Student: A phenylalanine on one of the target's strands lies at the heart of this site, beside a helix. The target is a DUF600 domain-containing protein from Alteromonadales: MTTNSQIPQQLGQYLYQQINGDWSKAMLVIDCQHDEVITCQAFYEKEADETQHPIAVSDHIIDLFKTLFDSAIQNQPENWQRAIFNLTRQGNFSIAFDKENNDENQ

The starting binder is a nanobody: EVQLVESGGGLVQAGGSLRLSCAASGSTYNIYNMRWYRQAPGKQRELVASINLLDFTDYVDSVKGRFTISRDNAENTLYLQMNSLKPEDTAVYYCWDKDGFFSGREYWGQGTQVTVSS

Predicted structure:
Amino acid sequence: MTTNSQIPQQLGQYLYQQINGDWSKAMLVIDCQHDEVITCQAFYEKEADETQHPIAVSDHIIDLFKTLFDSAIQNQPENWQRAIFNLTRQGNFSIAFDKENNDENQ
Amino acid sequence: EVQLVESGGGLVQAGGSLRLSCAASGSTYNIYNMRWYRQAPGKQRELVASINLLDFTDYVDSVKGRFTISRDNAENTLYLQMNSLKPEDTAVYYCWDKDGFFSGREYWGQGTQVTVSS
């Protein structure tokens, strides 16, 4: 049984296990609208060249990230539509949240 | 909002042991970017030990082999087991957490005094 307190570690472990070779950063990005997942994508950057390389994202990982996203925004009354889970090769992480983009094409 | 409360400090003879605890409240996800710092009188605060999302740990050289950082995810609690204590370990020990969510704010506990007598 996975509790909400274990989700960040499971996401990080997944990303770490999916990448072979030299890498510096990985990210997992979920976009939601009206409580529905629109996209969920993952990437990593190689240590040497910063180009982004895709990581496969399983349905289980999407469900976990959606659960974390929903739980994390409950006490933040904004219209959050995106979460970005960042992981370094060294095991440090952060999770950023974005609202609906109001930059109006800038 | 995250609050960090340290406990377990005290006065101990050189060679003794103490176990520090840091209880985190306000978020179930904040225990993954955590550190212990210490500050001796007249000195700058220094990193003692860290533990990250993948359970990778790191220690300042002066405590390697004597101190062990660990966490209990179910209790949202960070620990520092301190063995073979030396007078040089005398300091206020602080728990530190960086909120992995939203702004990435840093949180500090109020500190717990460790005093090692010779």

Tutor: That residue is the target's Phe93. All structures and binding effects here come from computation rather than measurement. Numbering is sequential along each chain, with no antibody scheme. Mutated residues are always the binder's, and the residues they touch are the target's.

Student: The first trial is Tyr32→Trp/Leu54→His. Tyr32 in CDR1 hydrogen-bonds to Ser5's backbone and touches Pro8, Gln9 and Phe93; Leu54 in CDR2 lies against Gly12, Gln13, Tyr16 and Gly91. Is this a gain-of-binding variant?

Tutor: No, it is predicted to lose heavily, with no reliable bound structure. Polar histidine may suit leucine's snug site poorly, though this trial cannot separate the mutations.

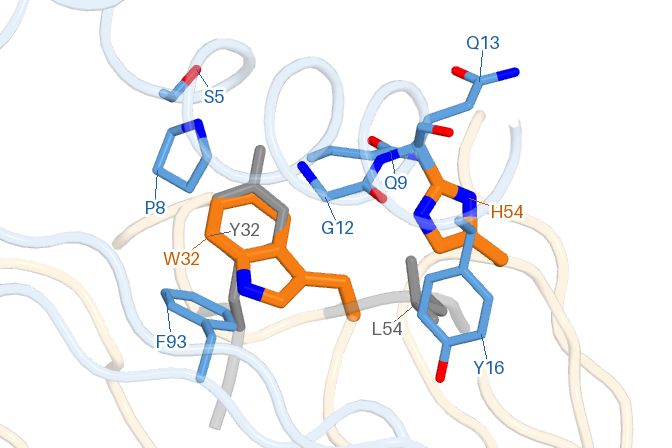
Leu54→His/Tyr32→Trp, with old side chains gray, new ones orange, and target residues including Pro8, Tyr16 and Phe93 blue. Only one of the repeated predictions is pictured each time, with dashes for its possible hydrogen bonds; a bond that most other predictions lack is treated as absent in the text.

Student: Tyr29 touches Asn4, Ser5, Pro8 and Leu68 and hydrogen-bonds to Ser71; Phe56 rests on Tyr16 and Gln90. How would Tyr29→His/Phe56→Glu fare?

Tutor: Likely far worse than the parent sequence, and no dependable complex emerges. Both mutations make aromatic contact residues more polar, which probably costs hydrophobic burial.

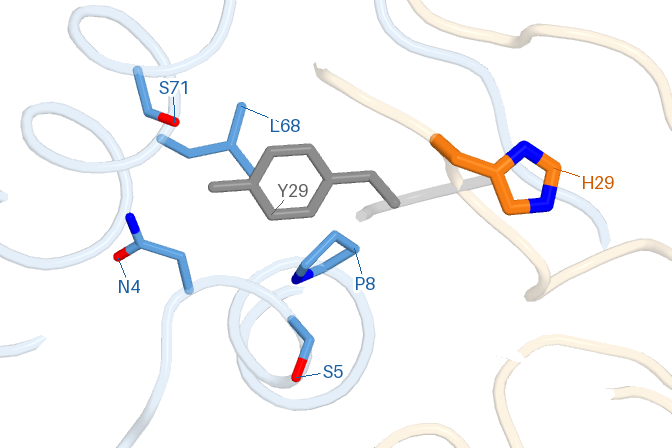
Tyr29→His, laid onto the earlier design's pose, near target Pro8, Leu68 and Ser71.

Student: Gly100 in CDR3 shares a backbone hydrogen bond with Ile95, and Tyr32 still lies against Pro8, Gln9 and Phe93. True or false: Tyr32→Trp/Gly100→Glu strengthens binding.

Tutor: True, predicted binding improves, and this becomes the parent sequence. Trp32 keeps tyrosine's contacts and adds Gln6. Glu100 trades the backbone bond for contact with Phe93, which binder Phe101 now reaches and binder Asn33 leaves. Better coverage of that ring may help, but neither mutation earns sole credit.

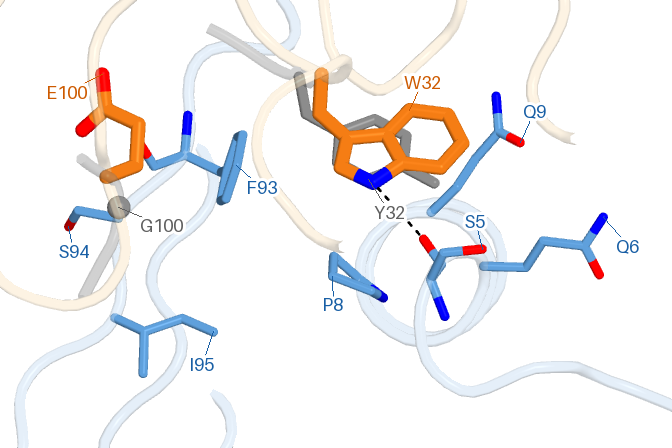
Tyr32→Trp/Gly100→Glu near target Ser5, Pro8, Phe93 and Ile95.

Student: Asn30 has no lasting target contact. Should Asn30→Gly bind worse?

Tutor: No, it is expected to bind better, and it is carried forward. Gly30 only grazes Ser5, while binder Tyr29 leaves Pro8 and hydrogen-bonds to Ala72's backbone. Glycine may let CDR1 bend in a way other residues resist.

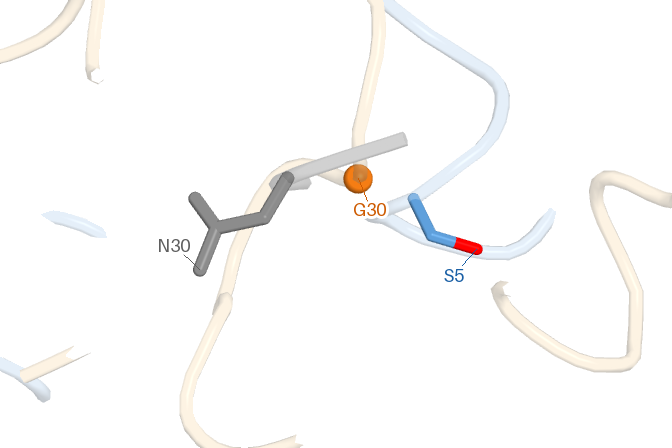
Asn30→Gly beside target Ser5.

Student: Tyr29 now meets Leu68 and Ala72. Leu53 touches Pro8, Gln9 and Phe93, its backbone hydrogen-bonding to Gln9. Does binding survive Tyr29→Phe/Leu53→Ile intact?

Tutor: Yes, predicted binding is about the same, so the parent sequence stays. Phe29 sits against Leu68, Ser71 and Ala72, and Ile53 adds Phe85. The extra packing may offset the hydrogen bonds lost from binder positions 29 and 32.

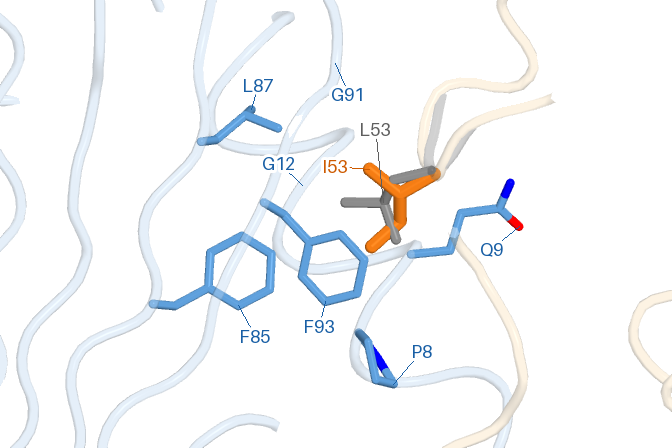
Leu53→Ile among target Pro8, Gln9, Phe85 and Phe93.

Student: With Tyr29 still on Leu68 and Leu53 on Pro8 and Phe93, is Tyr29→Arg/Leu53→Phe a help, a hindrance or neither?

Tutor: A large predicted hindrance, leaving the binder's placement uncertain. Arginine brings charge to a largely nonpolar patch, and phenylalanine may overfill leucine's pocket.

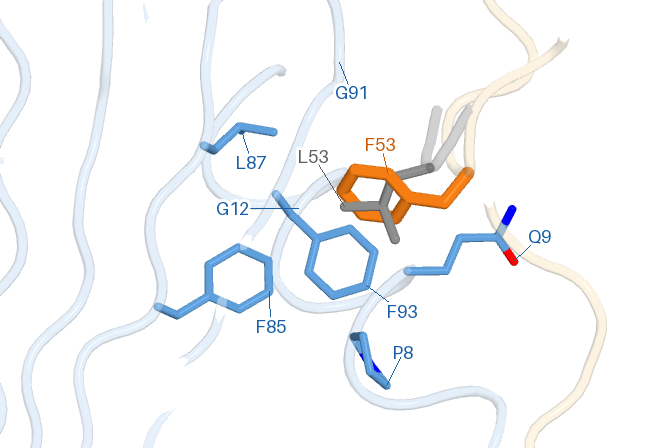
Leu53→Phe among target Pro8, Phe85, Leu87 and Phe93.

Student: Next is Tyr29→Phe/Leu53→Ile/Phe102→Asp. The first two start from those same contacts, and Phe102 touches Ala72, Gln76, Trp80 and Phe97. Does this count as a gain?

Tutor: Yes, modelled binding improves, and all three are kept. Phe29 and Ile53 sit as they did in the neutral pair, so Phe102→Asp makes the difference in this background. Asp102 has no persistent partner, and the contacts don't explain the benefit.

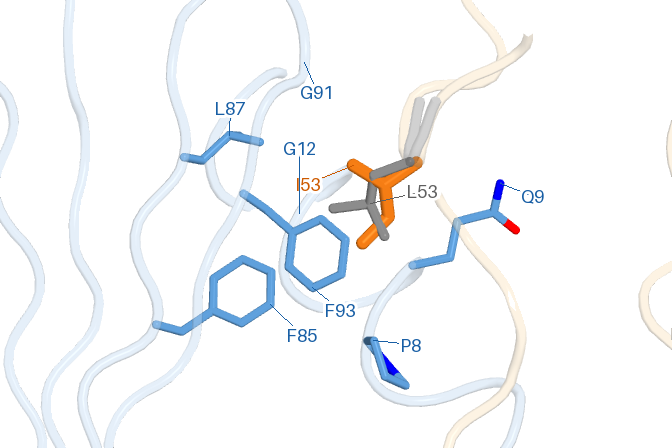
Leu53→Ile with target Pro8, Phe85, Gly91 and Phe93.

Student: Ile53 nestles among Pro8, Gln9, Phe85 and Phe93. Were the binder to carry Ile53→Thr, how would it fare?

Tutor: Likely far worse. Thr53 keeps Gln9 and Phe93 and gains a backbone hydrogen bond with Gly91, but loses Pro8 and Phe85. Threonine is branched like isoleucine but smaller and polar, so filling this hydrophobic pocket apparently matters more than the extra bond.

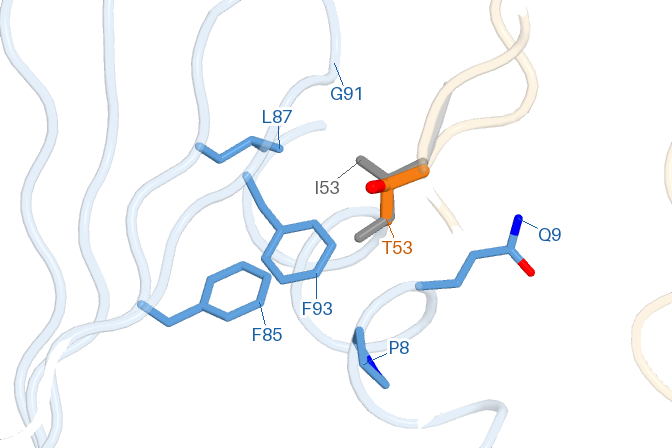
Ile53→Thr among target Pro8, Phe85, Gly91 and Phe93.

Student: Gly30 brushes Ser5, Phe56 meets Tyr16 and Gln90, and Glu100 touches Phe93. True or false: Gly30→Leu/Phe56→Trp/Glu100→Ser strengthens binding.

Tutor: False; computed binding is much weaker, with no trustworthy structure to inspect. Leucine may restrict CDR1, tryptophan may crowd Tyr16, or serine may cover Phe93 less well.

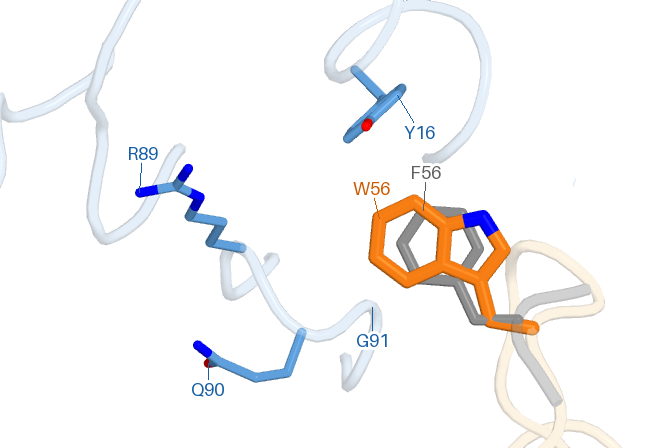
Phe56→Trp near target Tyr16, Arg89 and Gln90.

Student: Asp55 hydrogen-bonds to Gln9, and Gly30 skims Ser5. Should Gly30→Asp/Asp55→His bind worse than the parent sequence?

Tutor: Yes, far worse by prediction, and the new contacts are unresolved. Histidine may not reproduce aspartate's bond geometry, and losing glycine may strain the loop.

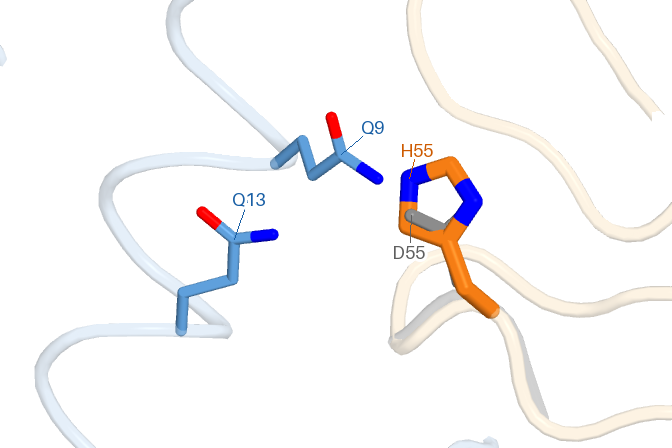
Asp55→His, laid onto the earlier design's pose, near target Gln9 and Gln13.

Student: Phe29 covers Leu68, Ser71 and Ala72, while Asp55 holds Gln9. Does binding survive Phe29→Leu/Asp55→Arg?

Tutor: No, it is predicted to weaken sharply, without a convincing bound arrangement. Arginine's side chain cannot accept a hydrogen bond as aspartate's can, and leucine may cover the helix less fully.

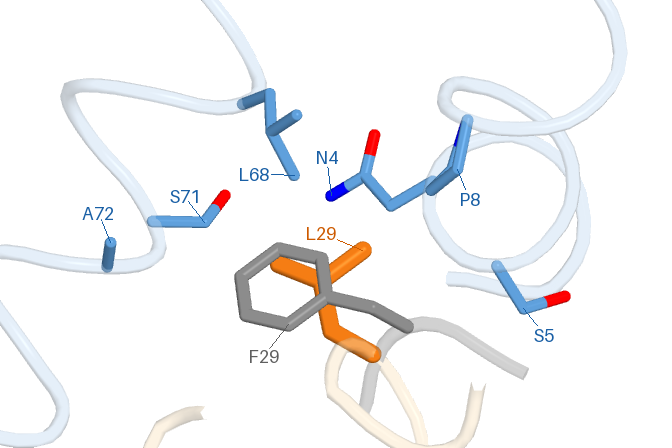
Phe29→Leu near target Leu68, Ser71 and Ala72.

Student: Neither Ile31 nor Ser103 touches the target consistently. What is your verdict on Ile31→Phe/Ser103→Gly?

Tutor: A predicted help, and both join the parent sequence. Neither new residue makes lasting contact, but binder Trp32 regains its bond to Ser5's backbone and Glu100 reaches the target's Ser94. The effect may be indirect, through loop shape.

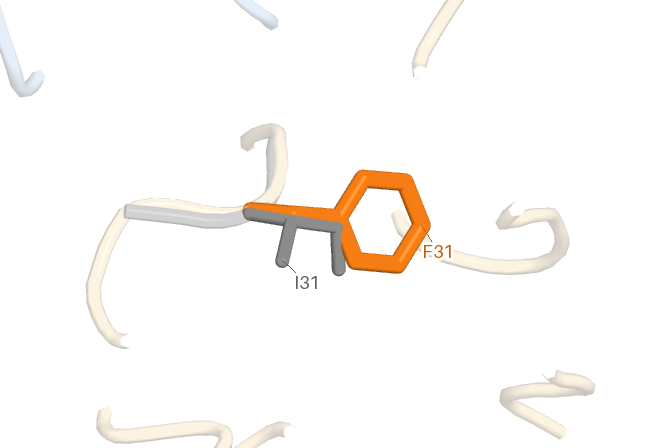
Ile31→Phe, with no target residue close enough to draw.

Student: Thr28 has a backbone hydrogen bond with Ser5, and Asp55 bonds to Gln9. Should Thr28→Phe/Asp55→Glu be considered a gain?

Tutor: No, it loses predicted binding. Glu55 keeps the Gln9 bond, while Phe28 exchanges its backbone bond for contact with Asn4 and Ser71. That may be a poor trade, though the longer acid could also contribute.

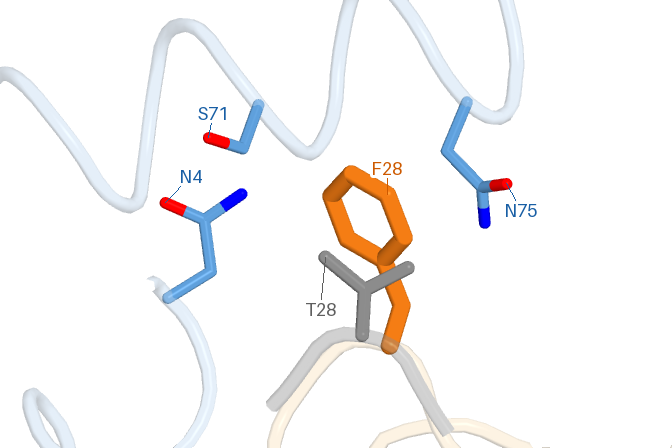
Thr28→Phe near target Asn4, Ser71 and Asn75.

Student: Phe101 touches Pro8, Leu68, Phe93 and Ile95, with Gly30 near Ser5 and Phe56 on Tyr16 and Gln90. How would Gly30→Tyr/Phe56→Trp/Phe101→Val compare?

Tutor: Likely far worse, with no clear binding geometry. Valine is probably too short to bridge helices and strand, and either enlarged residue might clash.

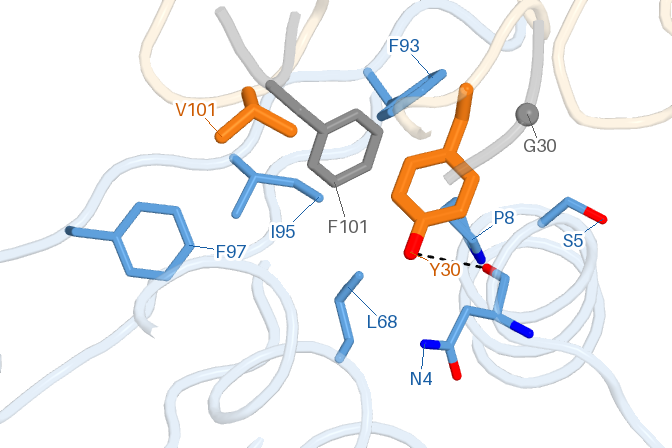
Phe101→Val/Gly30→Tyr near target Ser5, Leu68, Phe93 and Ile95.

Student: Trp32 bonds to Ser5 and shares Pro8 and Phe93 with binder Phe101; Phe56 leans on Tyr16. True or false: Trp32→Phe/Phe56→Leu/Phe101→Val strengthens binding.

Tutor: False; modelled binding falls steeply. Phe32 keeps its packing but lacks the ring NH to bond to Ser5. Leu56 loses Tyr16 and merely brushes Arg89 and Gln90, while Val101 reaches only Ile95 and Phe97. Shrinking all three probably leaves hydrophobic surface uncovered.

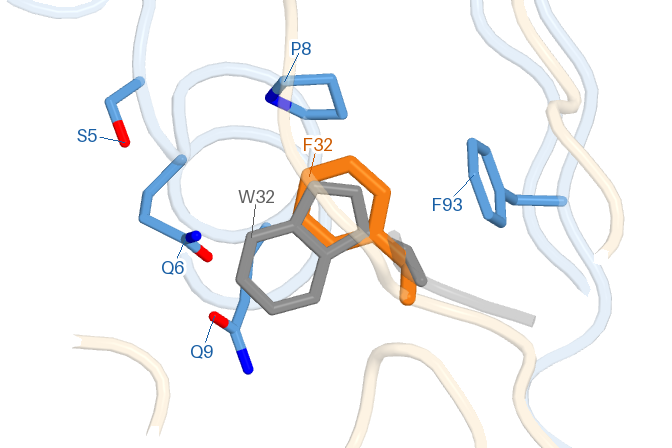
Trp32→Phe near target Ser5, Pro8, Gln9 and Phe93.

Student: Ile53 fills the pocket by Phe85, Leu54 lies against Gly12, Tyr16 and Leu87, and Asp55 bonds to Gln9. Should Ile53→Phe/Leu54→Phe/Asp55→Glu bind worse?

Tutor: Yes, it is expected to be far worse, and it cannot be placed reliably. Rings may be too bulky here, consistent with the earlier trials containing Phe53 or His54.

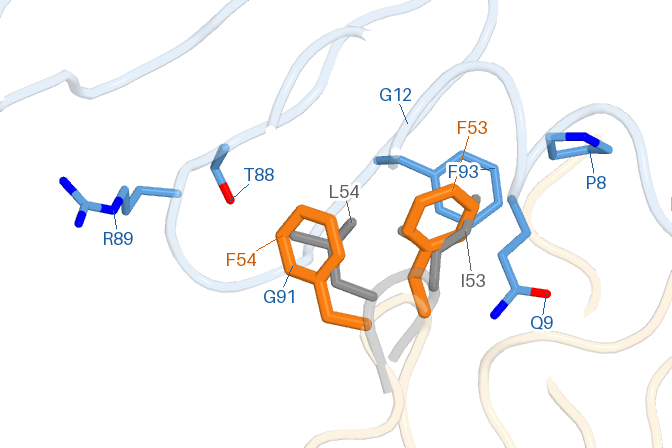
Ile53→Phe/Leu54→Phe near target Pro8, Gly12, Gly91 and Phe93.

Student: Thr28 bonds to Ser5 through its backbone, and Glu100 lies along Phe93 and Ser94. Does binding come through Thr28→Val/Glu100→Arg intact?

Tutor: No, the prediction is much weaker. Val28 loses its bond and touches Asn75. Arg100 keeps both contacts and even hydrogen-bonds to Phe93's backbone. A shifted CDR1 or the charge reversal could be responsible.

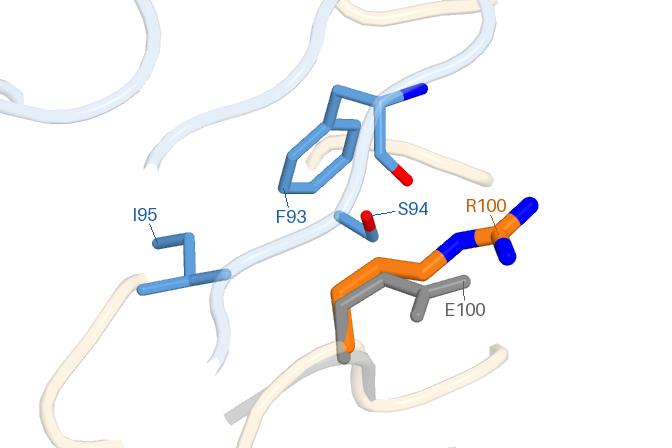
Glu100→Arg beside target Phe93, Ser94 and Ile95.

Student: Asn52 hydrogen-bonds to the backbones of Gln90 and Gly91, Gly30 grazes Ser5, and Phe56 touches Tyr16 and Gln90. Is Gly30→Ser/Asn52→Thr/Phe56→Asn a help, a hindrance or neither?

Tutor: A large predicted hindrance, with no settled complex. Threonine may miss those backbone bonds, asparagine offers Tyr16 little nonpolar surface, and serine may constrain CDR1.

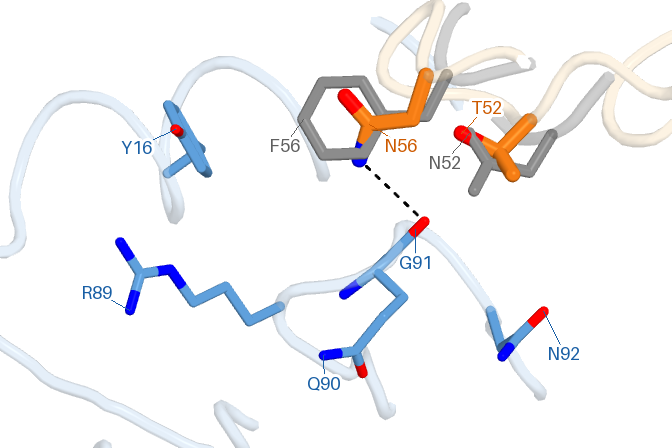
Asn52→Thr/Phe56→Asn near target Tyr16, Gln90 and Gly91.

Student: Which design is best overall?

Tutor: The one carrying Tyr29→Phe/Asn30→Gly/Ile31→Phe/Tyr32→Trp/Leu53→Ile/Gly100→Glu/Phe102→Asp/Ser103→Gly. It has a confidently modelled interface and is predicted to bind far better than the start: EVQLVESGGGLVQAGGSLRLSCAASGSTFGFWNMRWYRQAPGKQRELVASINILDFTDYVDSVKGRFTISRDNAENTLYLQMNSLKPEDTAVYYCWDKDEFDGGREYWGQGTQVTVSS

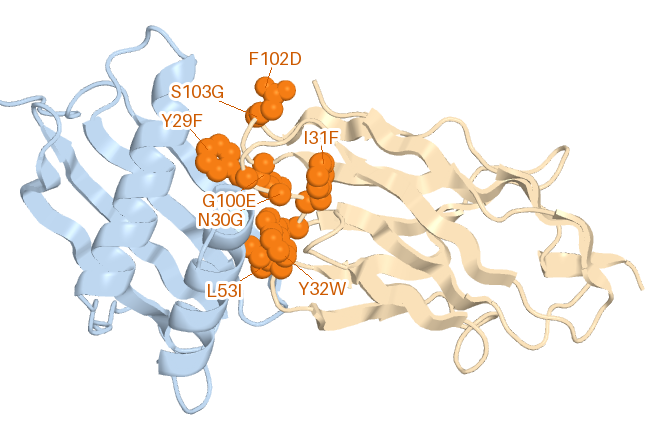
The whole final complex, with the target pale blue, the binder pale orange, and side chains that differ from the start as orange spheres.

Student: So what does this target want from a binder?

Tutor: The predictions favor hydrophobic coverage of the target's Pro8 and Phe93 by binder Trp32, Phe101 and an aliphatic residue at 53. On either side, they favor an aromatic at 29 against Leu68, and Leu54 and Phe56 against Tyr16. Hydrogen bonds edge this core: Thr28's backbone and Trp32 to the target's Ser5, Asn52 to its Gln90 and Gly91, and Asp55 and framework Asn73 to its Gln9. They also favor Gly30 and Asp102 in the binder, with Glu100, Phe31 and Gly103 supported only in combinations.

The clearest thing to avoid is a small polar residue at binder position 53. Less certainly, since the mutations come in groups, the predictions disfavor rings at 53 or 54, positive charge at 29, 55 or 100, and replacing Thr28, Gly30, Asp55, Phe56 or Phe101.